# Side-chain choices in a minibinder for a prolyl-tRNA synthetase associated domain

The target is a prolyl-tRNA synthetase associated domain-containing protein from a Geminicoccaceae bacterium.

Target sequence: MRTRSDLMAFLADMNMDVTVTDHPPVFTVDEAQLHTAHLPGGHVKNLFLVDKTGEYWLVTCLDGQPLKVNALARFLGAPRFSFAKEEPLFELLGVRPGSVTPLALINDVACRVRPVIDEKLLRHERVNVHPLENTATVTLSSGDLLRFMRSFGHEPLIVDLDRSLDA

Starting binder: SEELLKELEELLQKFFSESEDSAKALADYLFDEEDLDPEELIDQSRNFFFQFFGGPEYGEKGEEAAKEYFKLLREIIRKHQQ

Computed backbone of the complex, before any changes:
Amino acid sequence: MRTRSDLMAFLADMNMDVTVTDHPPVFTVDEAQLHTAHLPGGHVKNLFLVDKTGEYWLVTCLDGQPLKVNALARFLGAPRFSFAKEEPLFELLGVRPGSVTPLALINDVACRVRPVIDEKLLRHERVNVHPLENTATVTLSSGDLLRFMRSFGHEPLIVDLDRSLDA
Amino acid sequence: SEELLKELEELLQKFFSESEDSAKALADYLFDEEDLDPEELIDQSRNFFFQFFGGPEYGEKGEEAAKEYFKLLREIIRKHQQ
């Protein structure tokens, strides 16, 4: 599995303009507010989900995005979702709970994970994501996030997650 | 139910300062499902918690909060499914 150091080298090789902010591990919204909320750009949450057919999904959206997980499955045309367990998270993405990030797709070499991105997140010029560890935050352009995902053969499904709430 | 949503919101606010939206998302996930076994619901809630909050691997504070969270969540689930 690729490490934070491997990831940062890859981002540099792709000439991405990134800023890295180190901080203590964050367990709560209050701790996130203390250490990361001042960073410019969109702040995201990530859901690593599995559907009833065994397919894995990684949904990335803004922290404030309301979600109804069962409605989201219907909206995406998937069977009912469950939150994936720690073992598949590490096996497929090489990260532990609390460090889920779209940058972990660097470890999904077989493209077993289906990425979904809320289009509202892409309206931010910059976004904040973990570099495979919950002790740092990488700030990069939303365009570079898309370019990163595509470089590993992932074509993210870009949707308006507000529309999923009615499904 | 509305009482269920209040209990879940209070639980999430107590340990994680989570928003009303997070409580609604958790309630929708847990109770929009058909008659799932209570232990399966607790297991799915554990996966939700660990993905969002890092769980025990991020130190003593996370471990203690997780234990109390699951204790209270288990009580809420069992009460609601009786």
């Amino acid at each position: 599995m690729r490490t934070r150091s491997d990831l940062m080298a890859f981002l540099a090789d792709m000439n991405m303009d990134v800023t890295v902010t180190d901080h203590p591990p964050v367990f709560t919204v209050d701790e996130a507010q203390l250490h990361t909320a001042h960073l410019p750009g969109g702040h995201v949450k990530n859901l690593f989900l599995v559907d009833k057919t065994g397919e894995y999904w990684l949904v990335t959206c803004l922290d404030g995005q309301p979600l109804k997980v069962n409605a989201l499955a219907r909206f995406l045309g998937a069977p009912r979702f469950s939150f994936a367990k720690e073992e598949p998270l590490f096996e497929l993405l090489g990260v532990r709970p609390g460090s889920v990030t779209p940058l972990a797709l660097i470890n999904d070499v077989a493209c077993r994970v289906r990425p979904v991105i809320d289009e509202k997140l892409l309206r931010h010029e910059r976004v904040n994501v973990h570099p495979l560890e919950n002790t740092a935050t990488v700030t990069l352009s939303s365009g570079d996030l898309l370019r990163f995902m595509r470089s590993f053969g992932h074509e993210p499904l870009i949707v308006d997650l507000d529309r999923s709430l009615d499904a | 139910s509305e009482e269920l949503l209040k209990e879940l919101e209070e639980l999430l606010q107590k340990f994680f300062s989570e928003s009303e939206d997070s409580a609604k998302a958790l309630a929708d996930y847990l109770f929009d499902e058909e008659d799932l076994d209570p232990e399966e619901l607790i297991d799915q809630s554990r996966n939700f918690f660990f993905q969002f909050f890092g769980g025990p691997e991020y130190g003593e504070k996370g471990e203690e909060a997780a234990k109390e969270y699951f204790k209270l969540l288990r009580e809420i689930i069992r009460k609601h499914q009786q």

All structures and binding outcomes here are computed predictions, not measurements.

## Helix 3 and the start of helix 2

The first variant makes the binder edits Ser17→Asn, Gln51→Tyr and Glu57→Tyr, and is predicted to weaken binding. In the starting design, Gln51 on helix 3 hydrogen-bonds to the backbone of target Phe48 and Ala84. In the binder's loops, Ser17 grazes target Val29, while Glu57 lies against target Arg96, near the like-charged Glu86. The variant cannot be placed reliably on the target. A tyrosine ring may not fit where the amide did, but three simultaneous edits leave the cause open. The starting design remains the incumbent, the best so far.

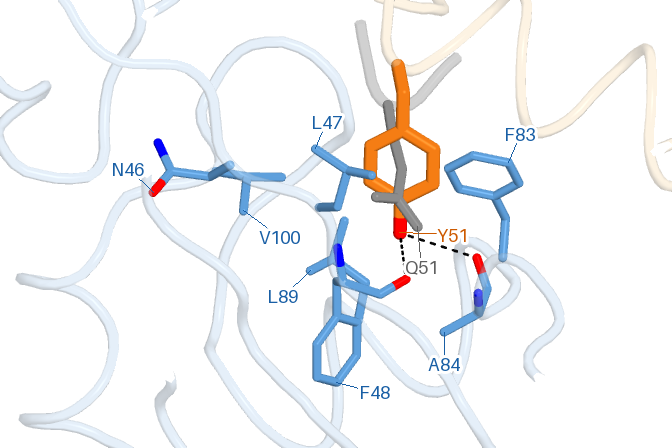
Gln51→Tyr, with the old side chain gray, the new one orange, and target residues including Phe48, Phe83 and Ala84 blue. Here and below, any dashes link polar atoms that lie close in one sampled model; the text counts only contacts that most of the models share.

With Asp21→Ser and Phe53→Tyr, predicted affinity increases. Asp21 on helix 2 rests against target Pro66, whereas serine hydrogen-bonds to target Lys45 and the backbone of Asp63. A small, neutral hydroxyl plausibly approaches that acidic residue more easily than a carboxylate does. On helix 3, Tyr53 turns a marginal contact with target Phe27 into proper packing. Either edit could be responsible, and both enter the incumbent.

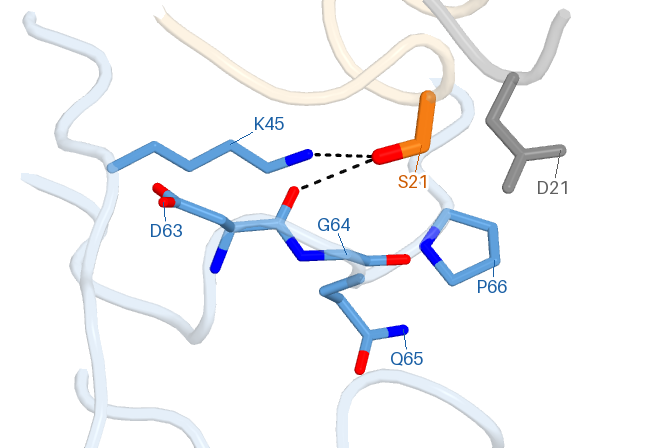
Asp21→Ser beside target Lys45, Asp63 and Pro66.

Glu33→Asp with Gln51→Asn is predicted to be strongly deleterious. In the incumbent, Glu33 on helix 2 hydrogen-bonds to target Asn70 and forms a salt bridge with Arg80, while Gln51 reaches the target backbone. Each edit keeps the functional group but removes a methylene, so lost reach is a reasonable guess, although there is no trustworthy pose to check it against. Neither edit is kept.

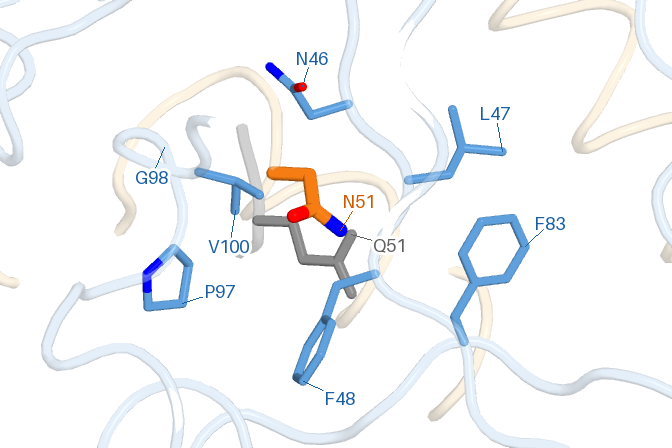
Gln51→Asn among target Phe48, Phe83 and Val100.

The combination of Ser17→Lys, Glu33→Asn and Phe52→Gln is predicted to strengthen binding. On helix 3, Phe52 leans on target Lys45, whereas glutamine hydrogen-bonds to the backbone of target Asn46, which a phenyl ring cannot do. Asn33 replaces the glutamate's contacts with a hydrogen bond to target Arg80, and Lys17 only brushes target Asp30. The new backbone bond is an appealing explanation, though it is not tested alone. All three edits carry forward, even with binder Glu18 now near the like charge of target Asp30.

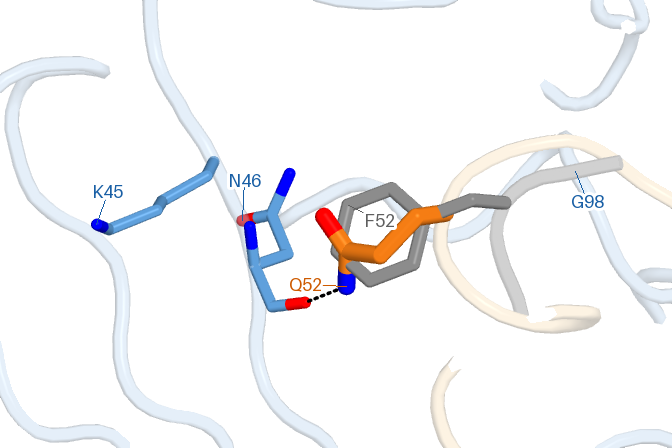
Phe52→Gln with target Lys45, Asn46 and Gly98.

## Around target Phe83 and Arg80

Predicted affinity decreases with the helix 3 edits Phe48→Leu and Phe50→Leu. Binder residue 48 still touches target Phe83, and residue 50 keeps its contact with target Pro97 and its main-chain hydrogen bond to Gly98. Those contacts do not explain the loss, though leucine may cover the target's rings less fully than phenylalanine. Farther away, binder Ser21 loses its bond to target Asp63, which pairs with binder Lys17 instead. The phenylalanines stay.

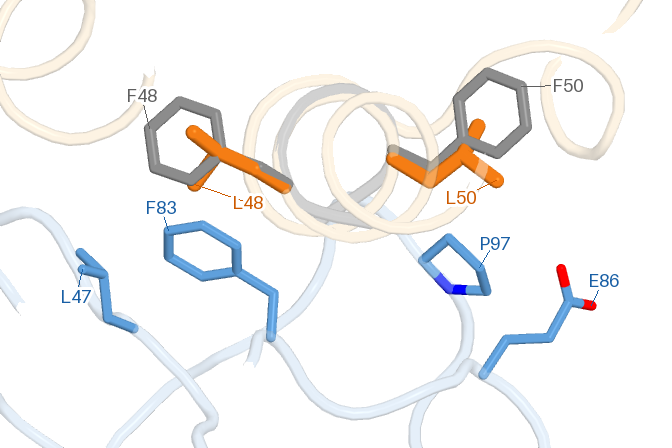
Binder Phe48→Leu and Phe50→Leu near target Phe83 and Pro97.

On helix 2, Asp32→Asn and Asn33→Phe are predicted to weaken binding greatly. Residue 32 has only glancing contacts either way. Phe33 gives up the hydrogen bond to target Arg80 and finds no stable partner, suggesting that this spot rewards a polar group more than hydrophobic bulk. Binder Ser21 also loses its hydrogen bonds to the target. The incumbent stands.

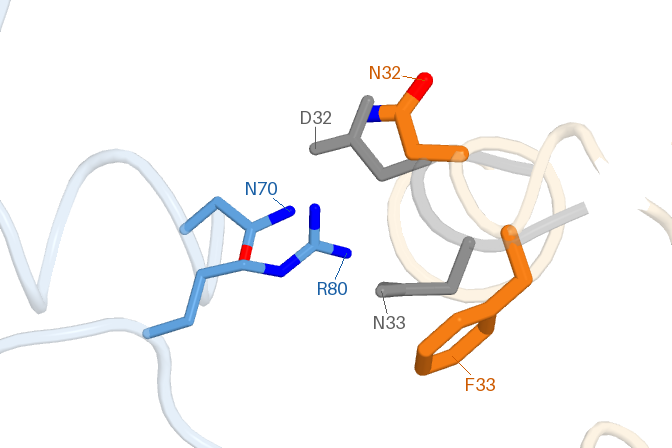
Asp32→Asn and Asn33→Phe beside target Asn70 and Arg80.

Together, Ser22→Leu, Tyr29→Thr and Tyr58→Phe are predicted to be neutral. Tyr29 on helix 2 lies across target Val69, Ser82 and Phe83 and hydrogen-bonds to the backbone of Phe81; threonine retains only the Phe83 contact. In the binder's loop, residue 58 lets go of target Phe27. On the other hand, Leu22 settles against target Lys45, which serine only skims, and binder Leu26, Asp32 and Asn33 gain packing. Gains and losses may cancel, and the edits are not adopted.

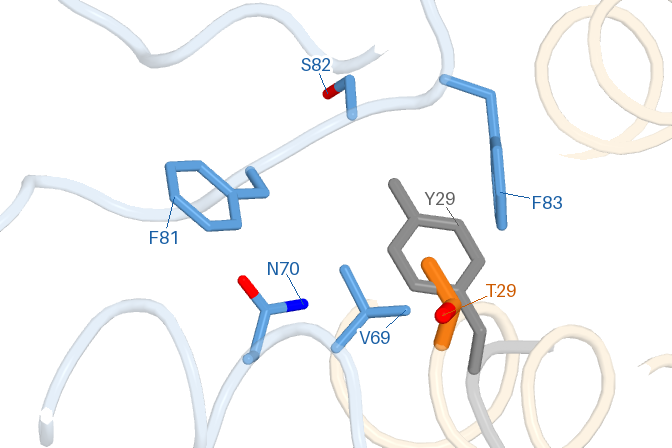
Tyr29→Thr with target Val69, Phe81, Ser82 and Phe83.

Asn33→Gly plus Gln44→Ser produces a large decrease in predicted affinity. Glycine has no side chain to offer target Arg80 and may also loosen helix 2. On helix 3, Gln44 lies against target Ser82 and bonds to the backbone of Phe83, whereas the shorter serine hardly reaches Phe83. Binder Tyr29 loses its backbone bond too. The combined loss of polar contacts probably matters, and the variant is dropped.

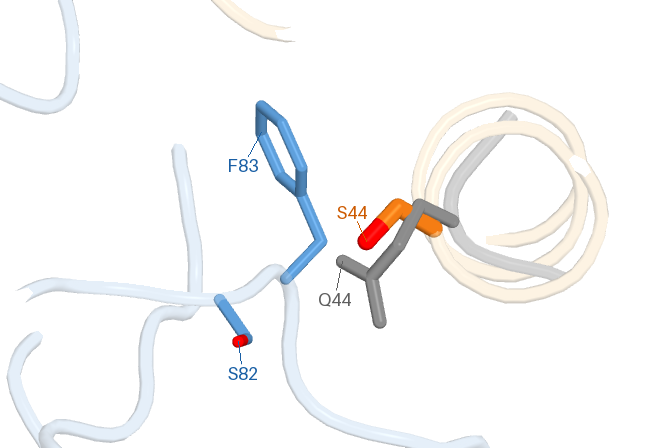
Gln44→Ser next to target Ser82 and Phe83.

## Along both contact helices

A variant carrying Ser21→Glu, Asn47→Leu and Phe50→Pro is predicted to be highly deleterious. No dependable bound arrangement emerges, so only the old contacts offer clues. Glutamate puts a negative charge back near target Asp63. Leucine cannot reproduce the hydrogen bond from the Asn47 side chain to the backbone of target Phe83. Proline may distort helix 3 just where its main chain bonds to target Gly98. Any of these might suffice, and none is retained.

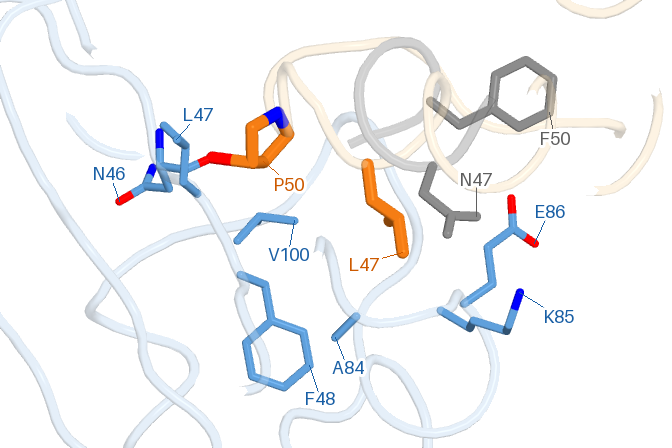
Asn47→Leu and Phe50→Pro near target Phe48, Ala84 and Lys85.

Ala25→Glu and Tyr29→Met, both on helix 2, are predicted to weaken binding sharply. The small Ala25 sits against target Leu67, but glutamate makes only slight contact with that hydrophobic side chain. Met29 keeps just target Phe83, and binder Ser21 loses its hydrogen bonds and packing. Since Thr29 sheds the same contacts in a neutral variant, losing tyrosine may not be the whole explanation. The incumbent is unchanged.

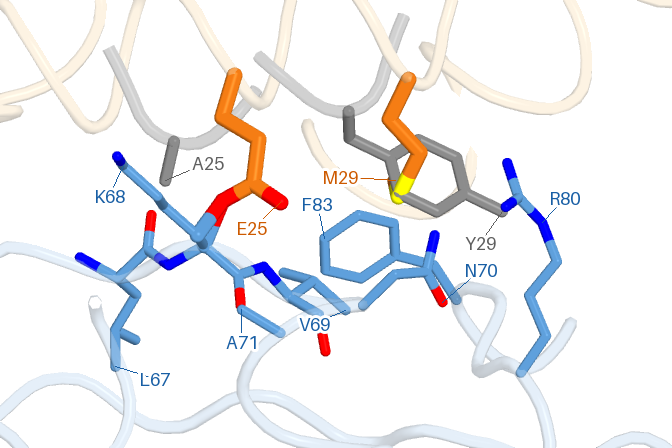
Ala25→Glu and Tyr29→Met with target Leu67, Val69 and Phe83.

With Ser22→Pro and Gln51→Trp, predicted affinity decreases steeply. The binder's position becomes too uncertain to assign new contacts. Ser22 has little contact to lose, but proline could disturb helix 2. Tryptophan is probably too bulky for the site where Gln51 meets the backbone of target Phe48 and Ala84. Both edits are discarded.

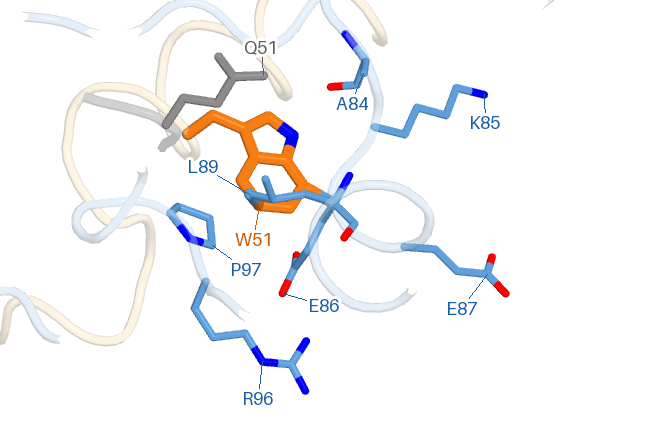
Gln51→Trp with target Ala84, Leu89, Arg96 and Pro97.

The pair Asp28→Asn and Gln51→Glu is predicted to be deleterious. Residue 28 on helix 2 stays against target Lys68. Glu51 has the length of glutamine, but its carboxylate cannot donate hydrogen bonds, which may be why it leaves target Phe48 and Ala84 for the backbone of Gly98, Ser99 and Val100. Binder Tyr29 and Gln44 lose their bonds to the target backbone. New contacts, including a salt bridge from binder Asp43 to target Lys85, apparently fail to compensate, so the incumbent holds.

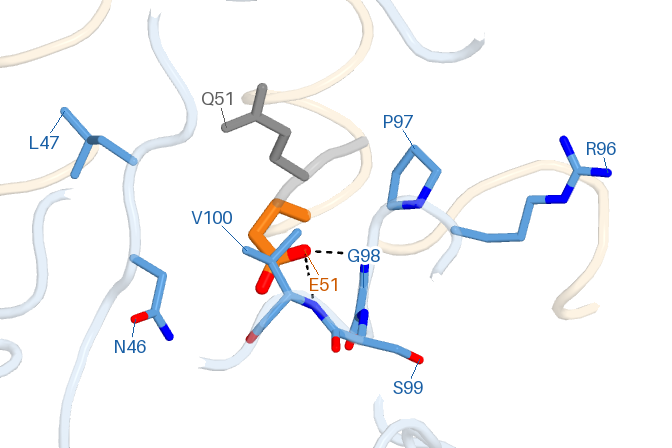
Gln51→Glu beside target Gly98, Ser99 and Val100.

## Target Lys45 and the helix 2 face

Asn47→Asp and Gln52→Glu are predicted to weaken binding severely. Asp47 gains a salt bridge to target Lys85 but loses the bond to the Phe83 backbone. Glu52 loses the bond to the backbone of target Asn46 and has no lasting contact. Shapes hardly change, so the likely issue is chemistry: an amide can donate a hydrogen bond to a backbone carbonyl, while a carboxylate cannot. Both amides stay.

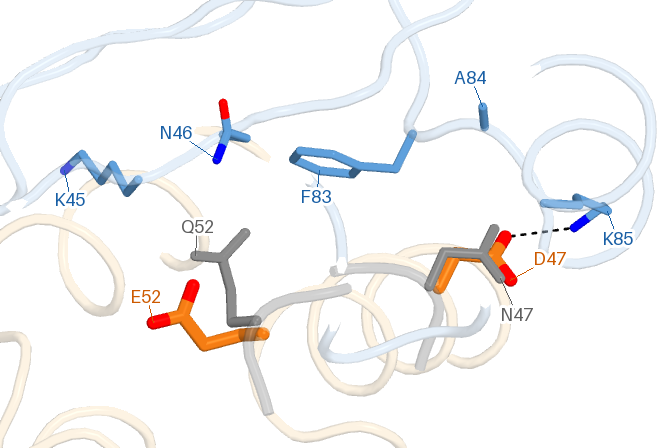
Asn47→Asp and Gln52→Glu with target Asn46, Phe83 and Lys85.

Phe15→Trp with Ser22→Lys is predicted to be beneficial. Lys22 extends along target Lys45 and forms a salt bridge with target Asp63, its long chain supplying both packing surface and a charged tip. On helix 1, Phe15 only grazes target Val29, and tryptophan makes no persistent contact. That points toward Lys22, although a contribution from Trp15 cannot be excluded. This variant becomes the incumbent.

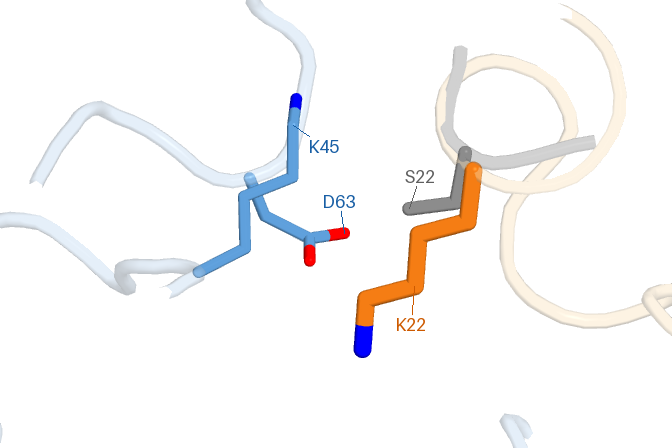
Ser22→Lys beside target Lys45 and Asp63.

Combining Asp28→Asn with Tyr29→Val greatly decreases predicted affinity. Valine still touches target Val69 and Phe83 but loses Ser82 and has no hydroxyl for the Phe81 backbone. Asn28 now only skims target Leu67 and Lys68, and binder Ser21 loses its bond to target Lys45. Asp28→Asn appears in two unfavorable variants, never alone, so the blame cannot be divided. Neither edit is kept.

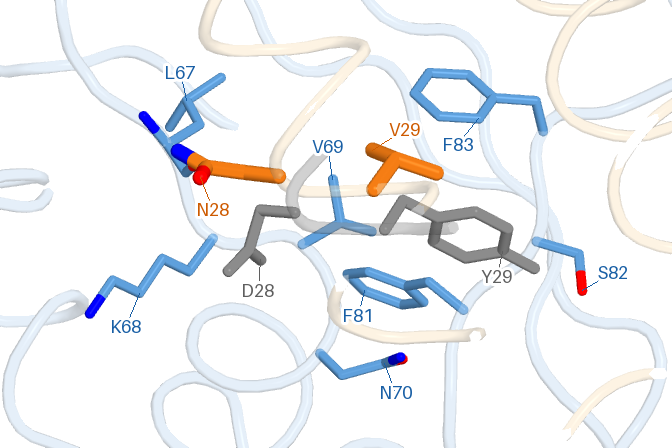
Asp28→Asn and Tyr29→Val near target Lys68, Val69 and Phe83.

## What the target wants from a binder

The best design overall carries Phe15→Trp, Ser17→Lys, Asp21→Ser, Ser22→Lys, Glu33→Asn, Phe52→Gln and Phe53→Tyr. It is predicted to bind far better than the start, with a confidently modelled interface.

Final binder: SEELLKELEELLQKWFKESESKAKALADYLFDNEDLDPEELIDQSRNFFFQQYGGPEYGEKGEEAAKEYFKLLREIIRKHQQ

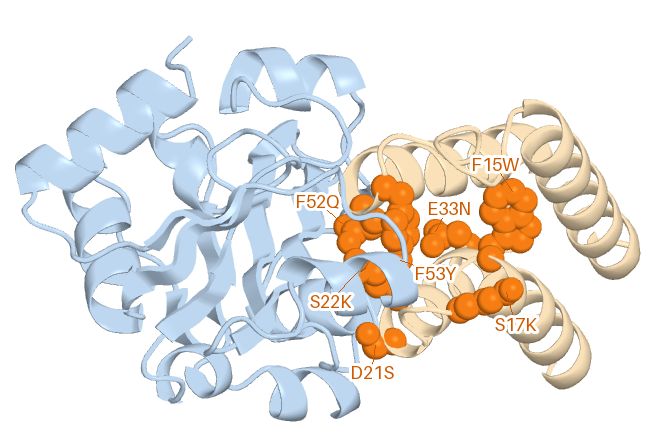
The final complex, with the target pale blue, the binder pale orange, and side chains that differ from the start as orange spheres.

Every variant combines edits, so preferences at single positions are inferences. On helix 3, the predictions favor neutral amides that reach the target's backbone: Gln44 and Asn47 to Phe83, Gln51 to Phe48 and Ala84, and Gln52 to Asn46. Around them they favor aromatic packing, with binder Phe48 on target Phe83, Phe50 on target Pro97, and Tyr53 and the loop residue Tyr58 on target Phe27.

On helix 2, they favor a small hydroxyl at 21 and a long, positive side chain at 22, facing target Lys45 and Asp63. They also favor keeping Ala25 small, Asp28 beside target Lys68, and a hydrogen-bonding group at 33 for target Arg80. Tyr29 provides both packing and a backbone bond, although threonine is tolerated in one combination.

The predictions argue against shortening the helix 3 amides or exchanging them for acids or bulky hydrophobes, even when a salt bridge is gained. They also disfavor proline in the contact helices, acids at 21 or 25, glycine or phenylalanine at 33, and leucine at 48 and 50 together.